Nanobody design review: a putative quinol monooxygenase from Actinomycetes

A phenylalanine on a helix marks this site on the target, a putative quinol monooxygenase from Actinomycetes. It forms a nonpolar patch with a second phenylalanine, a leucine and two isoleucines, with several acidic residues nearby.

Target sequence: MESPIVVVATIVPKKAAWDEVVSILNATQADVHSNESGCELYALHTDDECLVMVEKWTGRAELDQHFAAPPFNALGGLLEGKLAAEIEIKELRPVPAGSPTQGQL

Starting nanobody: EVQLVESGGGLVQPGGSLRLSCAASGRITGSMAMAWFRQAPGQEREFVAGIRVASGDTLYADSVRGRFTNSRDNSKNTLYLQMNSLRAEDTAVYYCAAKSLLSGPDIPDEGKYKYWGQGTLVTVSS

The predicted pose of the binder on its target:
Amino acid sequence: MESPIVVVATIVPKKAAWDEVVSILNATQADVHSNESGCELYALHTDDECLVMVEKWTGRAELDQHFAAPPFNALGGLLEGKLAAEIEIKELRPVPAGSPTQGQL
Amino acid sequence: EVQLVESGGGLVQPGGSLRLSCAASGRITGSMAMAWFRQAPGQEREFVAGIRVASGDTLYADSVRGRFTNSRDNSKNTLYLQMNSLRAEDTAVYYCAAKSLLSGPDIPDEGKYKYWGQGTLVTVSS
Repeated sequence: MESPIVVVATIVPKKAAWDEVVSILNATQADVHSNESGCELYALHTDDECLVMVEKWTGRAELDQHFAAPPFNALGGLLEGKLAAEIEIKELRPVPAGSPTQGQL
Repeated sequence: EVQLVESGGGLVQPGGSLRLSCAASGRITGSMAMAWFRQAPGQEREFVAGIRVASGDTLYADSVRGRFTNSRDNSKNTLYLQMNSLRAEDTAVYYCAAKSLLSGPDIPDEGKYKYWGQGTLVTVSS
């Protein structure tokens, strides 16, 4: 269990495909939650203009396993033609401060 | 934002070897793939070799399989193409490219690559 990695993925669906993209992502969440033990968080969020997946992984190896795993590898095909922009992925290291429950994920 | 810079091209005799480098500035993540494409004079650009960053899995065009080796040095953020047994038909400008795997899983699909280098010329001639 090395340093955790936080991932923030921004997903901008085409308007006509919004519900379909949410449905695809919800299915992906279920697969990741069930099958990827290194996943500590894989949670979909929205500001009504875009979707944001906020993720926490136990370490680098576990995140890399996710990128090689079937749920992630299927996403490109399932989302093809349904997005208004390329998915932006940021990998972040925590910078802990204060309370363990409030100052980091 | 990713920027890619190729180097290592040059003039080489048939049967010779060259090693191309593609230095990346910016973050190449495990969610990405990198590839080499080449374009000979008067020809369309074609896929040569690709690599999935996280797994290290590689894919080769049939025309180069067994002669070219694609590899990546994680510590230097650099993609390499070792080219052996070079033929006149390998003469081309070689481009390094990178894409998100979420743009599509098909590594050879040139149209899915967002980041491109300027190219390095390889000439195979006596």

Numbering is sequential along each chain, with no antibody scheme, and all mutations are in the binder. At the start, binder S31, L101 and L102 meet that phenylalanine, target F72, while binder K112 and K114 pair with target E80 and E86. All structures and outcomes here are computed predictions, untested by experiment.

Trial 1. L to A at position 102, with K to R at position 112, is predicted to be very harmful. Binder L102 in CDR3 rests against target F72, L75 and I87, and the variant has no reliable pose. Arginine keeps the charge that pairs with target E80, so lost nonpolar bulk is the likelier cause.

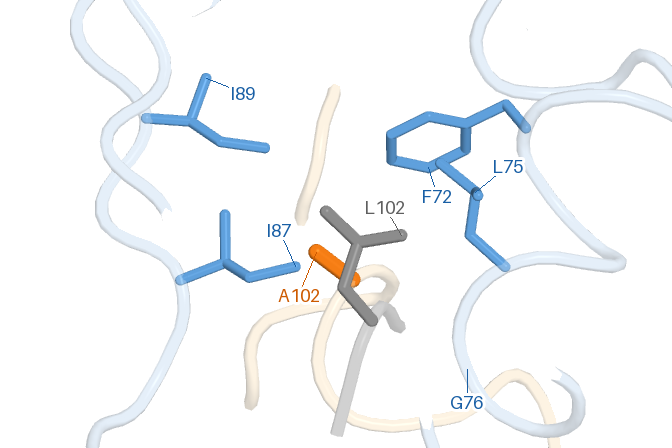
L to A at position 102, with the old side chain gray, the new one orange, and target residues including F72, L75 and I87 blue. Throughout, dashed lines are the polar contacts of just the one model drawn; the text counts only contacts that most of the models share.

Trial 2. R to H at position 27 and G to A at position 104 are expected to hurt. Binder R27 in CDR1 only grazes target E91, and binder G104 has no steady partner. The variant's placement is uncertain, and these sparse contacts do not explain why.

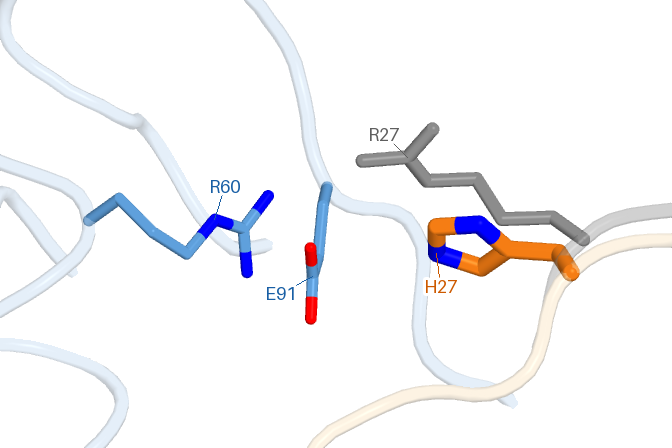
R to H at position 27, near target R60 and E91.

Trial 3. Combining R to T at position 52, G to Y at position 104 and K to D at position 114 is expected to hurt badly. No dependable pose emerges. Aspartate replaces the salt-bridge partner of target E86 with a like charge, a plausible penalty, though the other mutations may contribute.

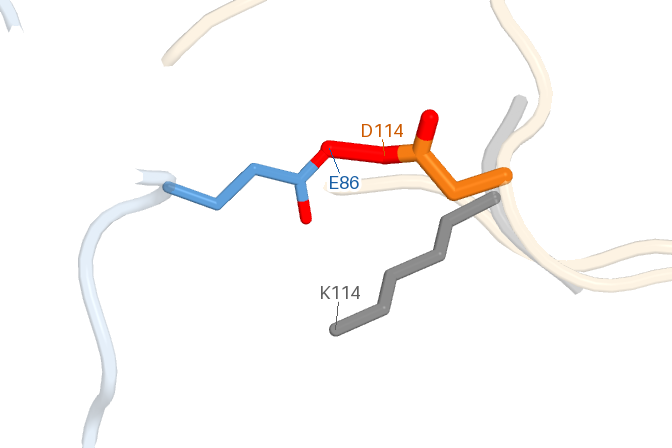
K to D at position 114, beside target E86.

Trial 4. Alone, R to M at position 52 is predicted to be harmless but no improvement, so the start remains the running best. This CDR2 residue trades a hydrogen bond to target N73 for a faint touch, and binder S103 loses its bond to target E86. Neither bond appears essential.

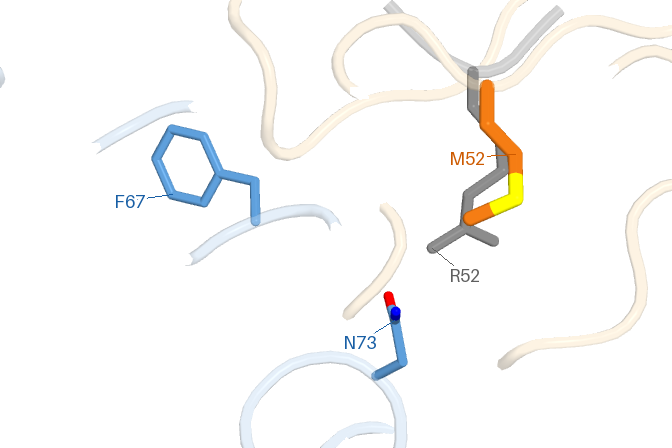
R to M at position 52, with target F67 and N73.

Trial 5. R to K at position 52 with K to R at position 114 is predicted to be helpful, and both enter the running best. Binder K52 only brushes target N73, while binder R114 keeps the salt bridge to target E86. Arginine's broad charged group may suit that carboxylate better, but neither mutation is tested alone.

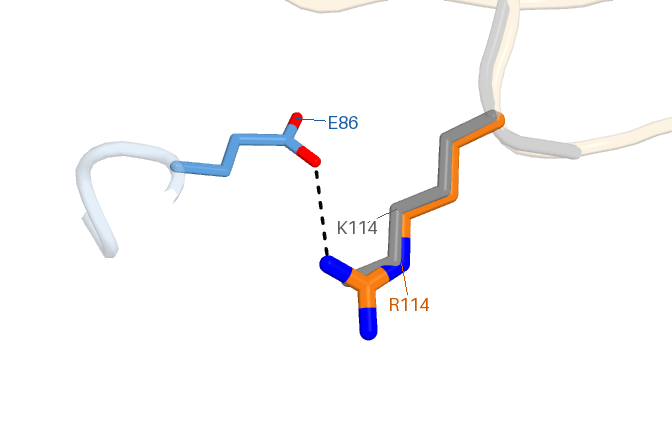
K to R at position 114, beside target E86.

Trial 6. S to V at position 31, A to S at position 54 and S to D at position 103 are predicted to be very harmful together. Binder S31 and A54 both lie against target F67, and the variant cannot be placed confidently. Branching at 31, polarity at 54 or a new acid near an acidic site could each be responsible.

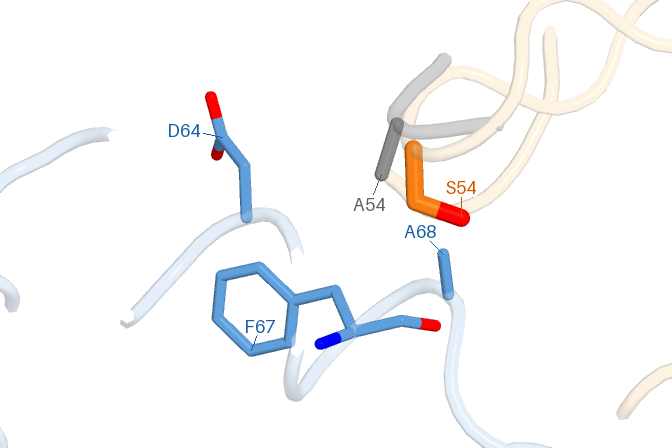
A to S at position 54, overlaid on the earlier pose with target D64, F67 and A68.

Trial 7. S to R at position 31, S to P at position 100 and S to D at position 103 are expected to hurt severely. The complex is left unresolved. Arginine may not fit where binder S31 meets target F67 and F72, and proline could distort CDR3.

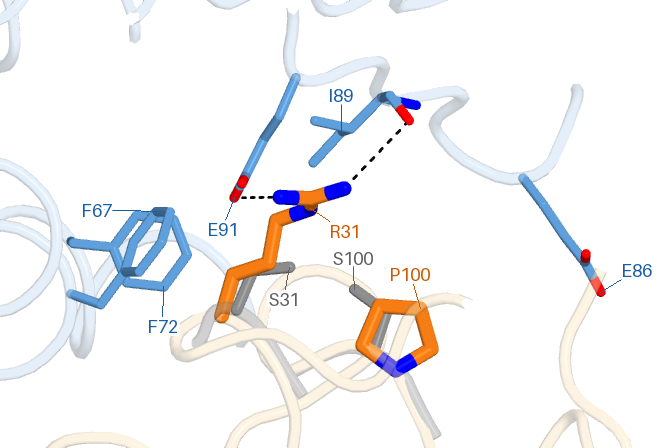
S to R at position 31 and S to P at position 100, with target F67, F72 and E86.

Trial 8. Pairing S to R at position 31 with S to G at position 103 is predicted to be very harmful. Again no clear pose forms. Binder S103 has no steady contact in the running best, so suspicion falls on arginine crowding the target's phenylalanines, although glycine could also loosen CDR3.

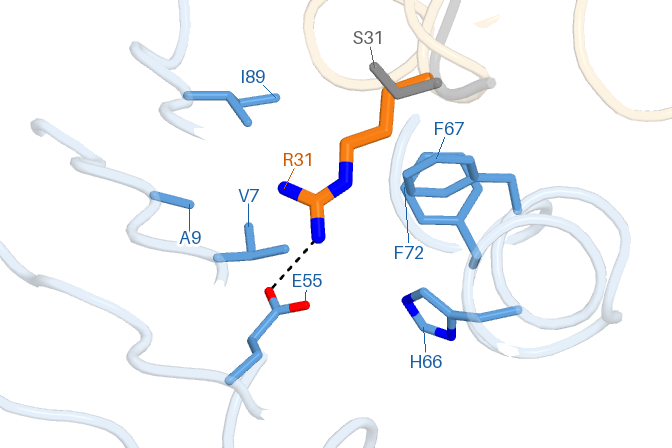
S to R at position 31, among target F67, F72 and I89.

Trial 9. T to Y at position 29, G to I at position 30 and G to V at position 104 are expected to hurt greatly. Beforehand, binder T29 contacts target E91, binder G30 skims target D64 and F67, and binder G104 skims target G76. Added bulk may obstruct these close approaches, but there is no trustworthy pose to check.

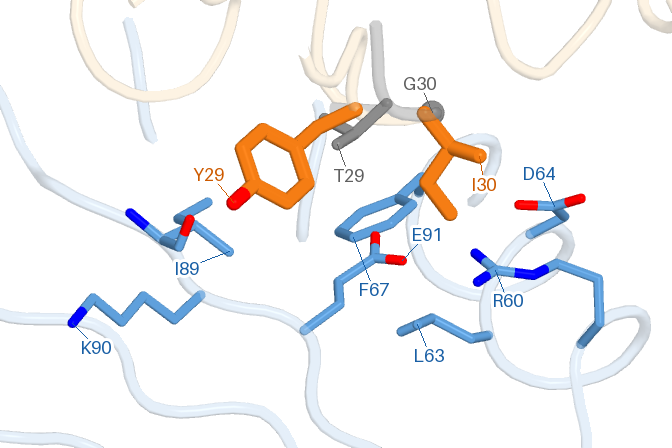
G to I at position 30 and T to Y at position 29, overlaid on the earlier pose with target D64, F67 and E91.

Trial 10. Together, S to T at position 31, S to Q at position 55 and S to N at position 100 are predicted to be very harmful. Binder T31 adds contact with target I89, and binder Q55 hydrogen-bonds to target N73. However, binder L101 leaves target F72, and binder K112 loses its salt bridge to target E80. The new contacts may come at the expense of a better overall fit.

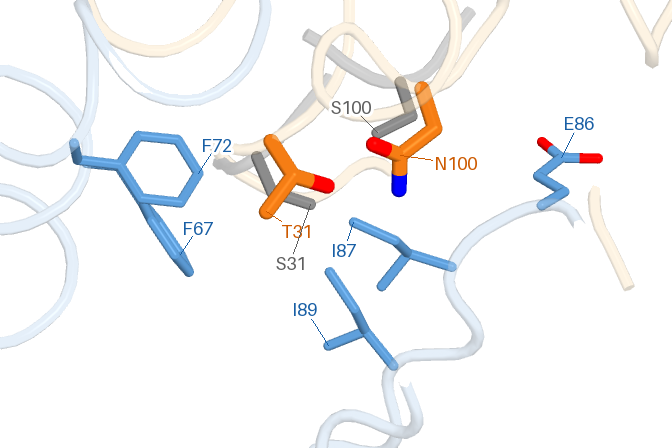
S to T at position 31 and S to N at position 100, with target F67, F72 and I89.

Trial 11. T to S at position 29 with L to Y at position 101 is predicted to be harmless, with no gain, and neither is kept. Binder S29 hydrogen-bonds to target E91, while binder Y101 lies against target N73 instead of F72. Both positions seem to allow some variation, unless the effects cancel.

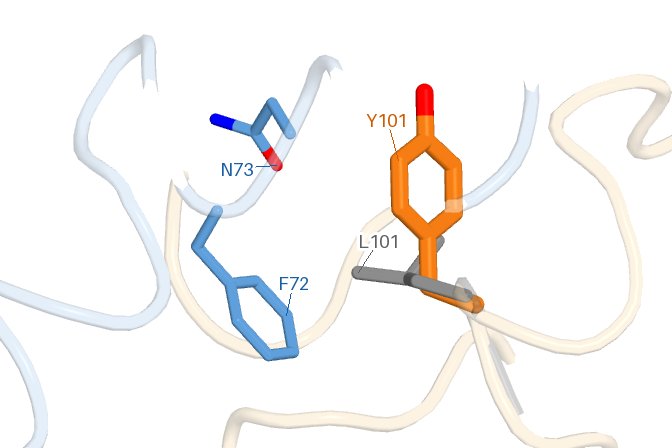
L to Y at position 101, with target F72 and N73.

Trial 12. L to Y at position 102, G to S at position 104 and R to N at position 114 are expected to hurt badly. The variant has no convincing placement. Tyrosine may be too large for leucine's place against target F72, L75 and I87, and asparagine cannot form a salt bridge with target E86.

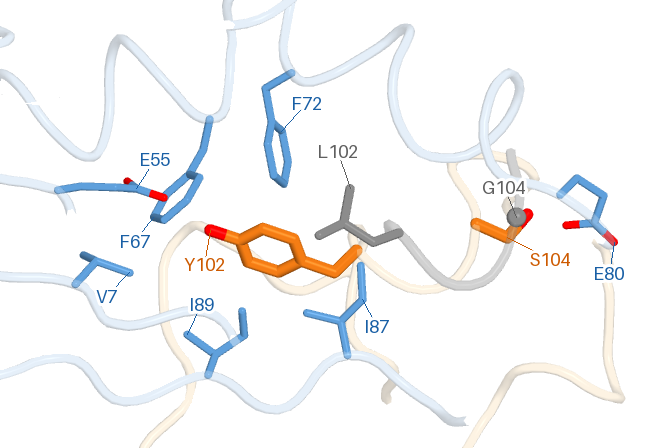
L to Y at position 102 and G to S at position 104, with target F72, E80 and I87.

Trial 13. G to A at position 30, A to V at position 54 and L to H at position 101 are predicted to be very harmful. The first two enlarge residues beside target F67, and the third makes a partner of target F72 more polar. Any of these could explain why the pose becomes uncertain.

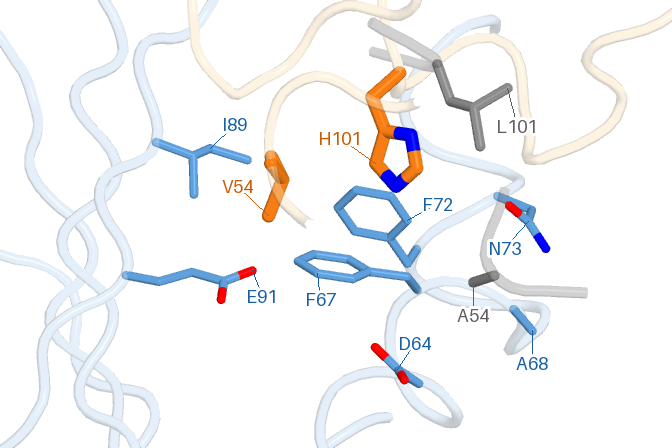
L to H at position 101 and A to V at position 54, with target F67, A68 and F72.

Trial 14. A to T at position 54 plus R to N at position 114 is expected to hurt severely. A branched residue replaces the methyl group against target F67, and the charge facing target E86 disappears. No reliable pose remains, and the two effects cannot be separated.

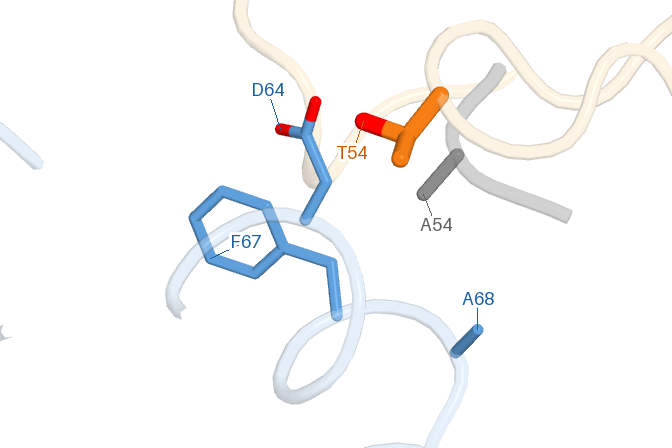
A to T at position 54, with target D64, F67 and A68.

Trial 15. R to Q at position 27 is expected to help and joins the running best. Binder R27 sits near the like charge of target R60, whereas neutral glutamine lies against target E91 and hydrogen-bonds to its backbone. The backbone of binder G30 also bonds to that glutamate. These gains and the relieved repulsion apparently outweigh losing the contacts of binder L101 and K112 with target F72 and E80.

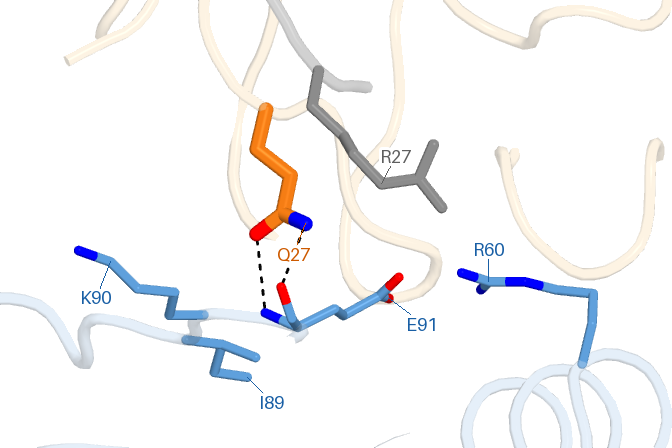
R to Q at position 27, with target R60 and E91.

Trial 16. G to S at position 30, S to G at position 31 and L to K at position 102 are predicted to be very harmful. The variant finds no settled pose. Lysine would bring a charge against target F72, L75 and I87, a likely cost, while the CDR1 mutations may disturb contacts with target E91 and F67.

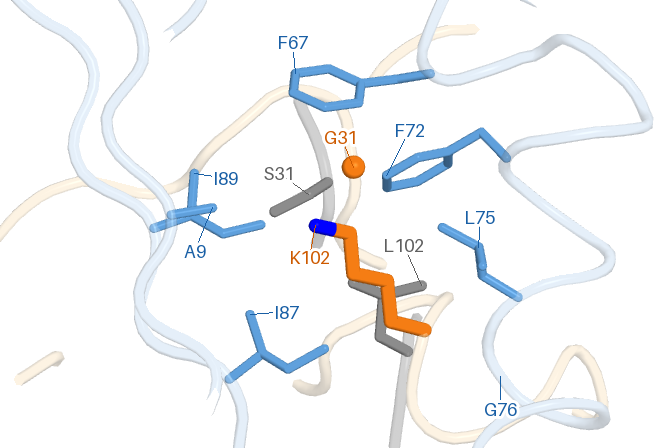
L to K at position 102 and S to G at position 31, with target F67, F72, L75 and I87.

Trial 17. G to V at position 30 with L to Y at position 102 is expected to hurt greatly. Valine may disrupt the backbone bond from binder G30 to target E91, and tyrosine may overfill the nonpolar patch. With the pose in doubt, both remain inferences.

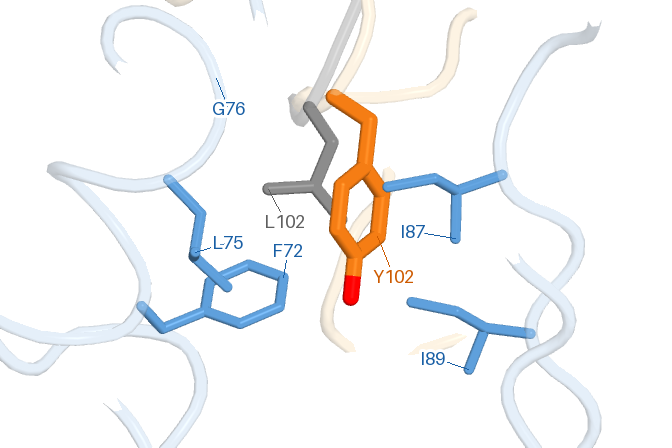
L to Y at position 102, overlaid on the earlier pose with target F72, L75 and I87.

Trial 18. Q to R at position 27, T to S at position 29 and D to N at position 106 are predicted to be helpful, and all are kept. Restored binder R27 again lies near target R60 but now forms a salt bridge with target E91, which also accepts a hydrogen bond from binder S29. Binder L101 regains target F72, binder P105 meets target G77, and binder A54 trades target D64 for A68, while binder G30 loses its backbone bond. Binder N106 has no steady contact, though removing an acid may suit this acidic site. No single mutation can take the credit.

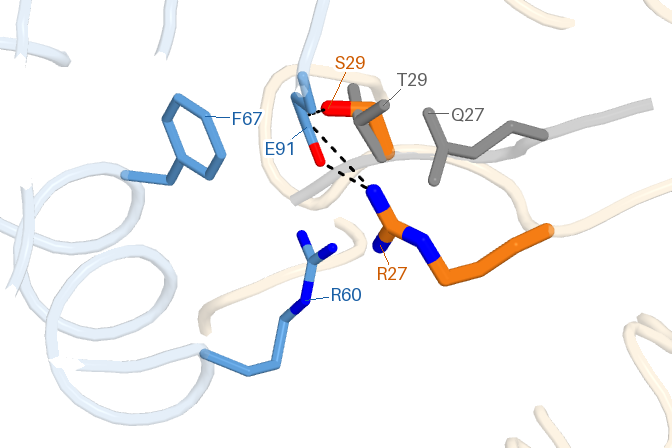
Q to R at position 27 and T to S at position 29, with the old binder overlaid on the new pose near target R60, F67 and E91.

The design from trial 18 is the overall best, predicted to be far better than the start and to have a well-defined interface. Its net mutations are T to S at position 29, R to K at position 52, D to N at position 106 and K to R at position 114.

Final nanobody: EVQLVESGGGLVQPGGSLRLSCAASGRISGSMAMAWFRQAPGQEREFVAGIKVASGDTLYADSVRGRFTNSRDNSKNTLYLQMNSLRAEDTAVYYCAAKSLLSGPNIPDEGKYRYWGQGTLVTVSS

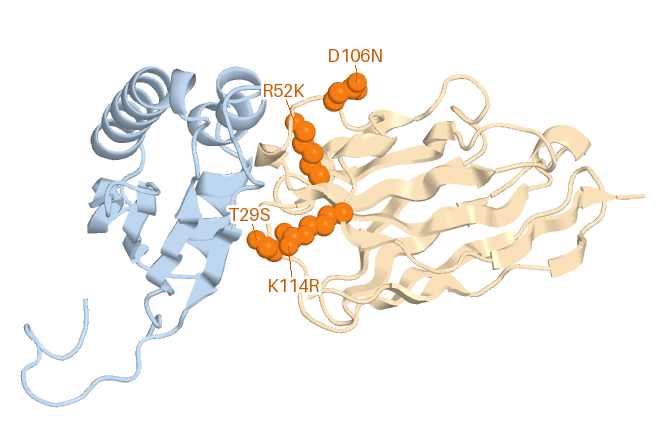
The final complex, with the target pale blue, the binder pale orange and side chains that differ from the start as orange spheres.

The predictions favor a close nonpolar fit supported by charge pairs. Binder L102 covers target F72, L75 and I87, with binder L101 alongside, and small residues at binder positions 31 and 54 fit against target F67. Around them, binder K112, R114 and R27 pair with target E80, E86 and E91 respectively, and binder S29 adds a hydrogen bond. Position 27 can also reach target E91 with glutamine, and position 52 appears not to need its hydrogen bond. The predictions argue against replacing leucine at 102, enlarging 30, 31, 54 or 104, or removing the positive charge at 114, although each of these warnings rests on mutations made in combination.